# Reading the interface of a minibinder for a Dyadobacter protein

The starting design is a 70-residue minibinder whose first strand pairs with the backbone of target A53, V55 and Y57. Its other strands face the target's M166 to N181 region. The target is a collagen triple helix repeat-containing protein from Dyadobacter.

Target sequence: MNAMKKQFTLAILLIGLVFMQGCKGPEGPAGPAGEGTPGATGPAGPTGPAGSANVFYSSWAAAGTWSKTTYNSLLRSYIDIAAPRITQDVLDKGLVLVYAKVNTSDNYVRQLPVTLKSQFTEEYIDYTLQINTLRIWSTPIAATVEPSTAYQFRYIVVPGGQAIRMNYEGLTYEEAKVLFNIKD

Starting binder: EEYQANIIAVRPLDGGRLLVATRATDEDGKEKISVAVWDNGRVSPYPIPAARIANASDAELRAIVDELAQ

Folding the sequences together gives this model.
Amino acid sequence: MNAMKKQFTLAILLIGLVFMQGCKGPEGPAGPAGEGTPGATGPAGPTGPAGSANVFYSSWAAAGTWSKTTYNSLLRSYIDIAAPRITQDVLDKGLVLVYAKVNTSDNYVRQLPVTLKSQFTEEYIDYTLQINTLRIWSTPIAATVEPSTAYQFRYIVVPGGQAIRMNYEGLTYEEAKVLFNIKD
Amino acid sequence: EEYQANIIAVRPLDGGRLLVATRATDEDGKEKISVAVWDNGRVSPYPIPAARIANASDAELRAIVDELAQ
């Protein structure tokens, strides 16, 4: 797999938000002095979105038995993971990050979607979201492959409208653990 | 099972960075607090003695982060 292709993440919005204030005008209190230099203090924007950044994460859970169905003319396997924090607000304005452990002989964590390739088989693992449900799909690409019942999945749900100034989409798993204080 | 992590404070730092404090509760009901730096989409831990933030209330944590961001 790989790694990653660095996606061209649109960090431009974050940069714009930080550079505010060309501000003239009387600001008032002595607060931070940093006028106008690169990296000046950020705007006085939303202070303390209290509790509004309720990020939810699951434990690692094994896939268990996969179901099969035909979807878009391909036979695919799926499991449904109950995820009650996936609300309409999350679907419209939020973010769900999904991770997998697929090899019991190592501890590597992969962010979905991912292609898993072995000498004779290849499968693509991705997911779809519905209110209350995270559906994980496995689609064989080369040869008939059955996804393992021992694959493990973990997800993080970031509600919309809260820490919107931070783009969580580009976080590595290690960064997400640091930011959200998540245990392995 | 779903566990919760709350961002308690976000404060600007020099250089366009953000200082972010988070409280999470694990499966044993045990709370953990982290302080991290958000820099251009990257996240790293902020070096702070664990004892200083252990068991801090949300109000205490906000005050600590305000002090650190100055």

Every structure and verdict here comes from a prediction, not a laboratory measurement. Replacements are in the binder, and each mutant is built on and compared with the current lead, initially the starting design.

## E1D, E2K, N6Q and R11V

What happens when the N-terminus and first strand change together?

Result: The mutant ranks far lower and cannot be placed reliably. Binder E2 lies against target A83, P84 and R85 and hydrogen-bonds to Y155, whereas the other replaced residues contribute little contact. Lysine beside R85 may be repelled, but no replacement is isolated.

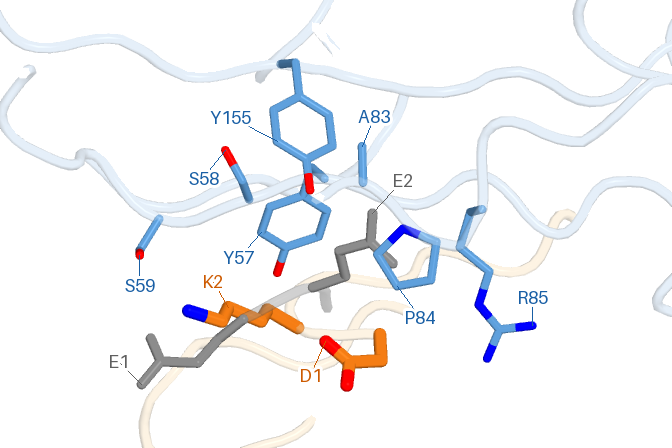
E2K and E1D near target S59, R85 and Y155, with old side chains gray, new ones orange and target residues blue. Dashes in these pictures mark polar contacts in a single prediction; the text follows the consensus of the predictions, so the two can differ.

## V43I

Does an extra methylene in strand 4 matter?

Result: It is predicted to impair binding greatly, leaving the pose uncertain. Valine nestles against target E175, V178 and L179, with a backbone hydrogen bond to E175. The space may be too tight for isoleucine.

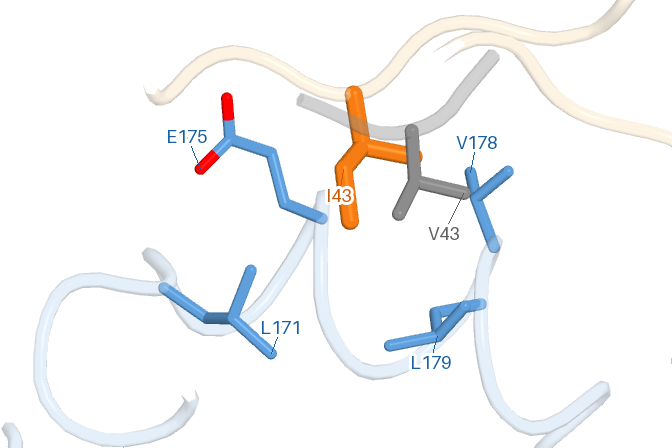
V43I beside target L171, E175, V178 and L179.

## A5K

How does lysine fare in strand 1?

Result: This is a far poorer predicted binder, with no dependable placement. Alanine pairs with the backbone of target V55 and touches Y57 and F180. A long, charged side chain probably fits badly among these rings.

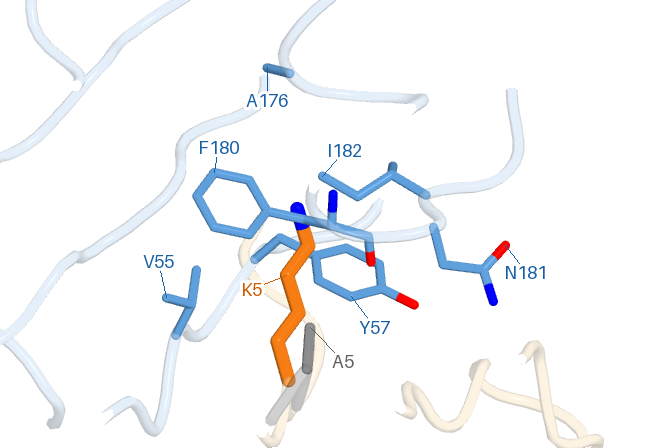
A5K with target V55, Y57 and F180.

## K32S

What does a short polar residue do in strand 3?

Result: The mutant ranks far higher and becomes the current lead. Serine keeps lysine's backbone hydrogen bond to target N181 and adds another, plausibly because its hydroxyl sits within reach of the asparagine. Binder N6 also gains a hydrogen bond to the backbone of target V55.

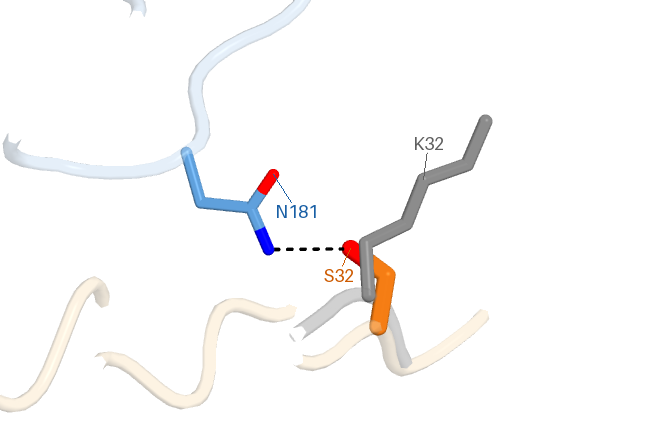
K32S beside target N181.

## Q4P

What is the effect of proline in strand 1?

Result: It is predicted to improve binding and is carried forward. Like glutamine, proline rests on target F56, and binder E1 now pairs with the backbone of target S59. Proline often disrupts strands, but here its ring may hold a suitable backbone shape.

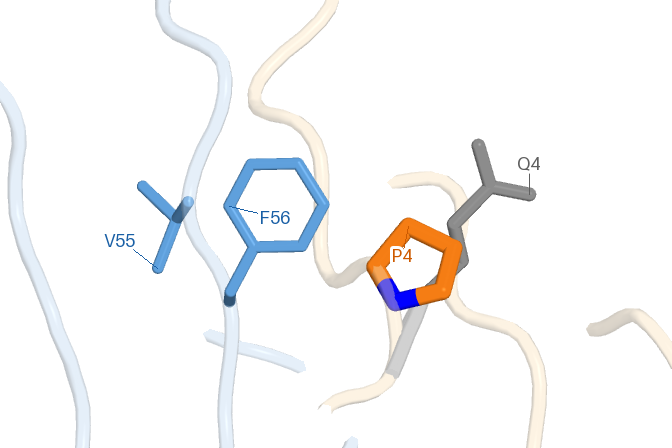
Q4P beside target V55 and F56.

## E27D, R42G, P45A and Q70D

What follows from shortening side chains in the loops and strand 4?

Result: The mutant ranks lower. G42 loses arginine's salt bridge to target E175 and hydrogen bond to the G170 backbone. A45 only grazes target V178, D27 loses target S59, and position 70 stays out of contact. The salt bridge is a plausible cause, though the losses cannot be separated.

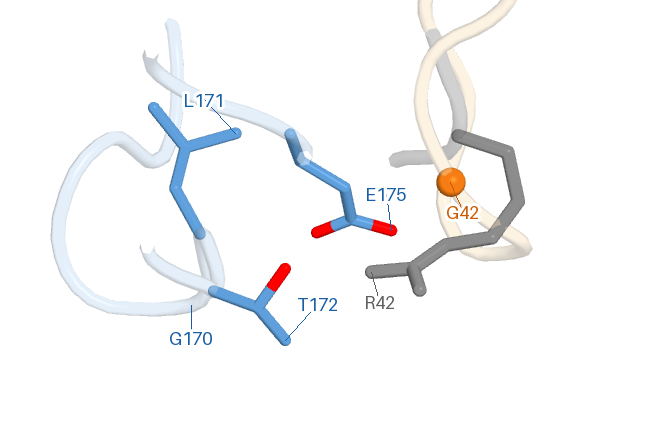
R42G near target G170 and E175.

## Y3F

Does this strand 1 tyrosine need its hydroxyl?

Result: Removing it gives a poorer predicted binder. Both residues pair with the backbone of target Y57 and lie along Y57, S58 and S59, so the contacts leave the drop unexplained.

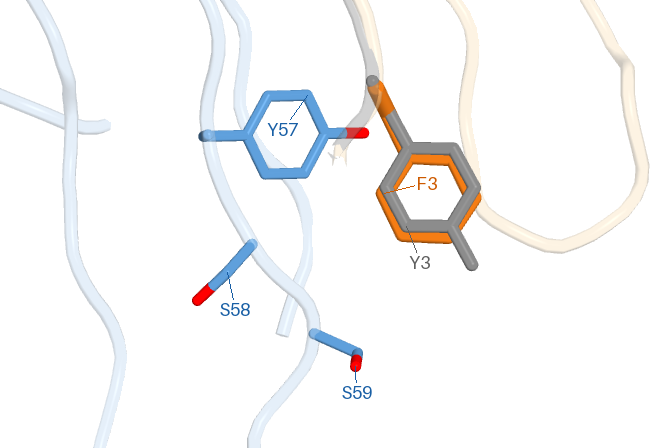
Y3F beside target Y57, S58 and S59.

## E1N

What if the first residue loses its side-chain charge?

Result: The ranking is essentially unchanged, and the current lead stays. Either residue pairs with target S59 through the backbone, which may explain the tolerance.

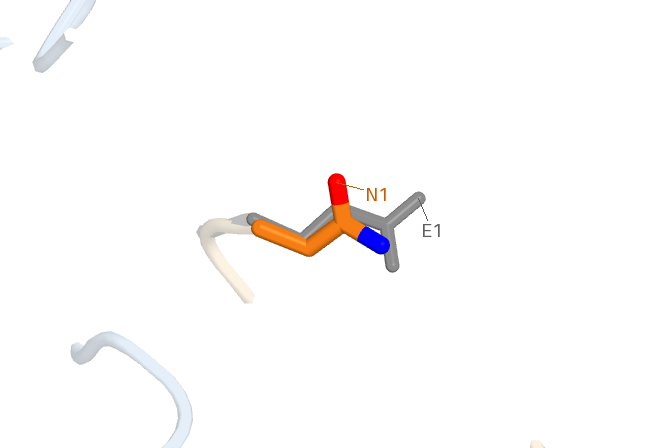
Close-up of E1N.

## A5I

How does a larger hydrophobic residue do at position 5?

Result: It ranks far lower. Isoleucine adds side-chain contacts with target V55 and I182, but the pose shifts and binder N6 and I7 lose interactions with V55. Together with A5K, this suggests that size is the constraint.

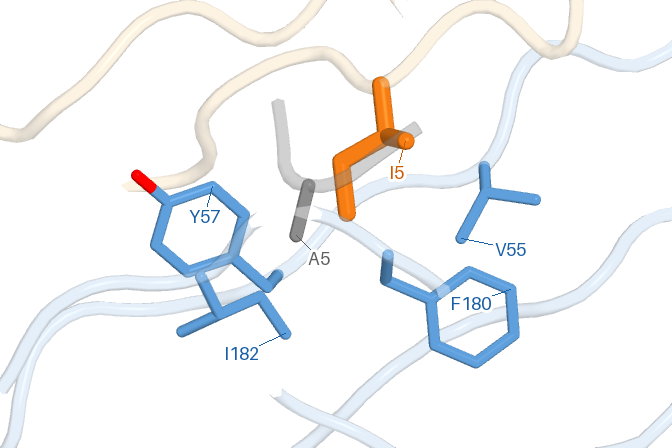
A5I among target V55, Y57, F180 and I182.

## A36F

What does an aromatic ring do in strand 3?

Result: The replacement is predicted to impair binding severely. Phenylalanine reaches target L179, which alanine only brushes. However, binder V20 loses L179, and T22 loses both its hydrogen bond there and its contact with target F180. The ring appears to crowd out its neighbors.

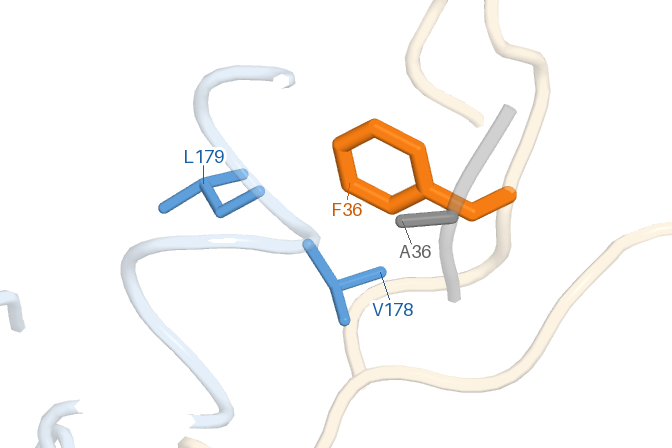
A36F near target V178 and L179.

## E1N, I33N, S34G and A59E

How do changes to the N-terminus, strand 3 and helix combine?

Result: This better predicted binder becomes the current lead. N33 gains a backbone hydrogen bond to target N181, while G34 has less contact there than serine. Binder L18 and A36 pick up target I164 and L179 respectively, and A5 trades target F180 for I182.

E1N makes little difference alone and binder E59 is out of contact, so the strand 3 pair is the likeliest explanation, though it is not tested separately.

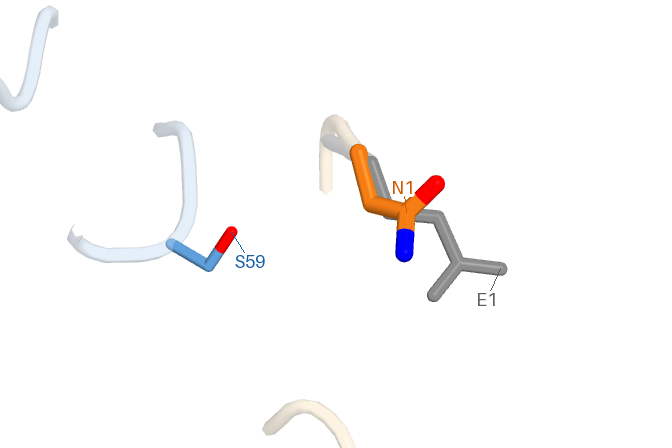
E1N beside target S59.

## S44G

What happens without this strand 4 side chain?

Result: The mutant ranks about level and is not kept. Serine and glycine both just skim target V178, so there seems little to lose.

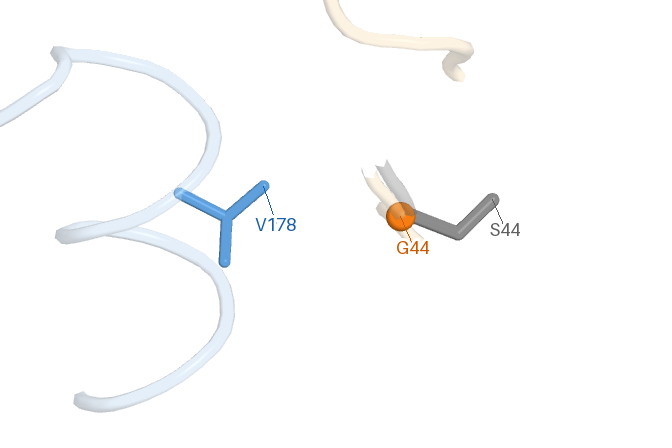
S44G near target V178.

## I7M

Is methionine interchangeable with isoleucine in strand 1?

Result: The mutant is a far poorer predicted binder. Isoleucine pairs with the backbone of target A53 and touches V55 and F180. Methionine instead meets target M166 and L179 in a shifted pose, and binder N1 and E2 lose contacts. Isoleucine's branched shape may help keep the strands aligned.

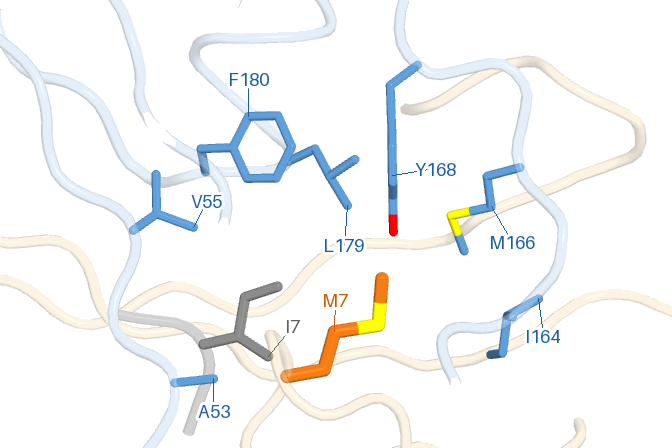
I7M with target A53, V55, M166, L179 and F180.

## A5V, I7M, L18N and A24G

What happens when I7M accompanies other changes in strands 1 and 2?

Result: The combination ranks lower. The pose shifts, with V5 pairing to target A163 instead of V55, and M7 leaving target A53 for I164 and M166. N18 loses target M166, and G24 has only faint contacts. This fits the earlier sensitivity at positions 5 and 7, without identifying a single cause.

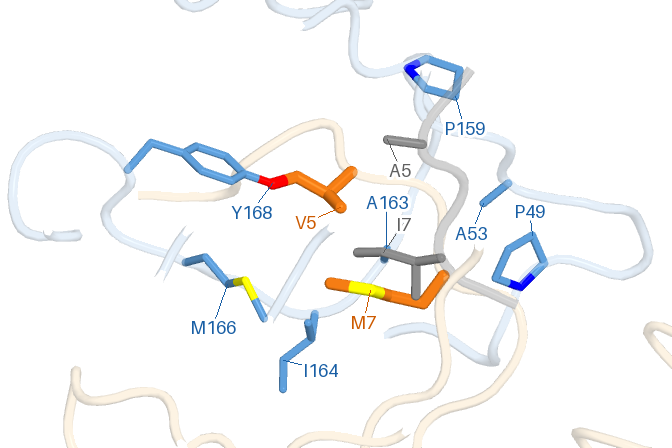
I7M and A5V with target A53, A163, I164 and M166, the old binder laid onto the new pose.

## P12R, E27R, R42M and D66N

What comes of redistributing the binder's charges?

Result: These replacements are predicted to impair binding. R12, R27 and N66 make no lasting target contact. Uncharged M42 gives up arginine's bonds to target E175 and G170. Both mutants lacking R42 rank lower, which suggests it matters, although each carries other replacements.

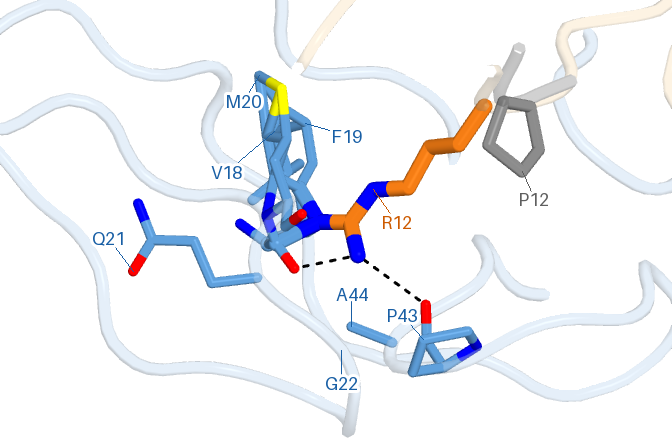
P12R with target V18, F19 and M20, the old binder laid onto the new pose.

## L18I

Does moving a side-chain branch in strand 2 matter?

Result: Predicted binding is about the same, and the current lead stands. Leucine touches target I164 and M166, whereas isoleucine only brushes M166, suggesting that close contact here is not essential.

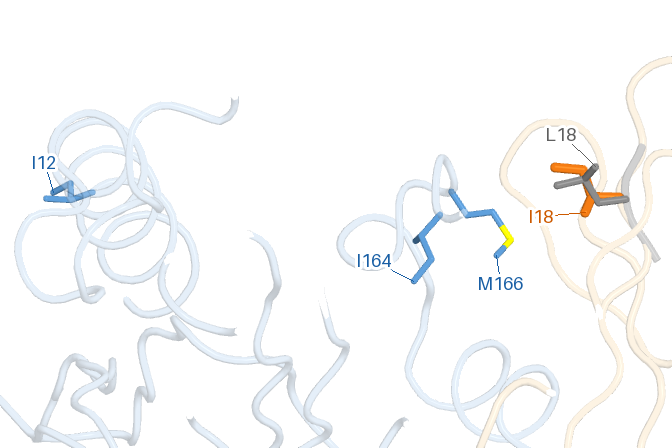
L18I near target I164 and M166.

## What this target wants

The best design carries K32S, Q4P, E1N, I33N, S34G and A59E. It ranks far above the start and has a confidently predicted interface.

Final binder: NEYPANIIAVRPLDGGRLLVATRATDEDGKESNGVAVWDNGRVSPYPIPAARIANASDEELRAIVDELAQ

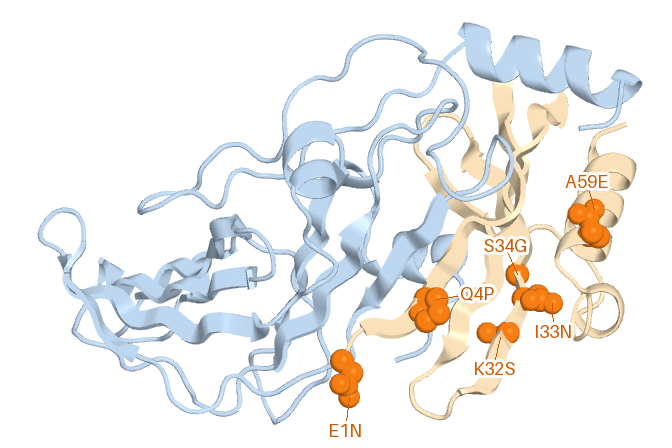
The final complex, with the target pale blue, the binder pale orange and side chains that differ from the start as orange spheres.

The predictions favor a first strand that pairs with target A53, V55, Y57 and S59. Along it, they prefer tyrosine at binder position 3, proline at 4, a small alanine at 5 and isoleucine at 7. Glutamate at 2, beside target R85, is probably worth keeping.

Around target L179, they favor compact residues at binder positions 36 and 43. Binder V20, T22 and W38 also contact this patch, but are never varied. Target N181 suits a short hydrogen-bonding serine at binder position 32, and target E175 appears to suit arginine at 42.

Binder positions 1, 18 and 44 tolerate the single replacements tried. The main thing to avoid is added bulk at 5, 36 or 43, or methionine at 7, since even a new hydrophobic contact can come at the expense of the surrounding predicted interface.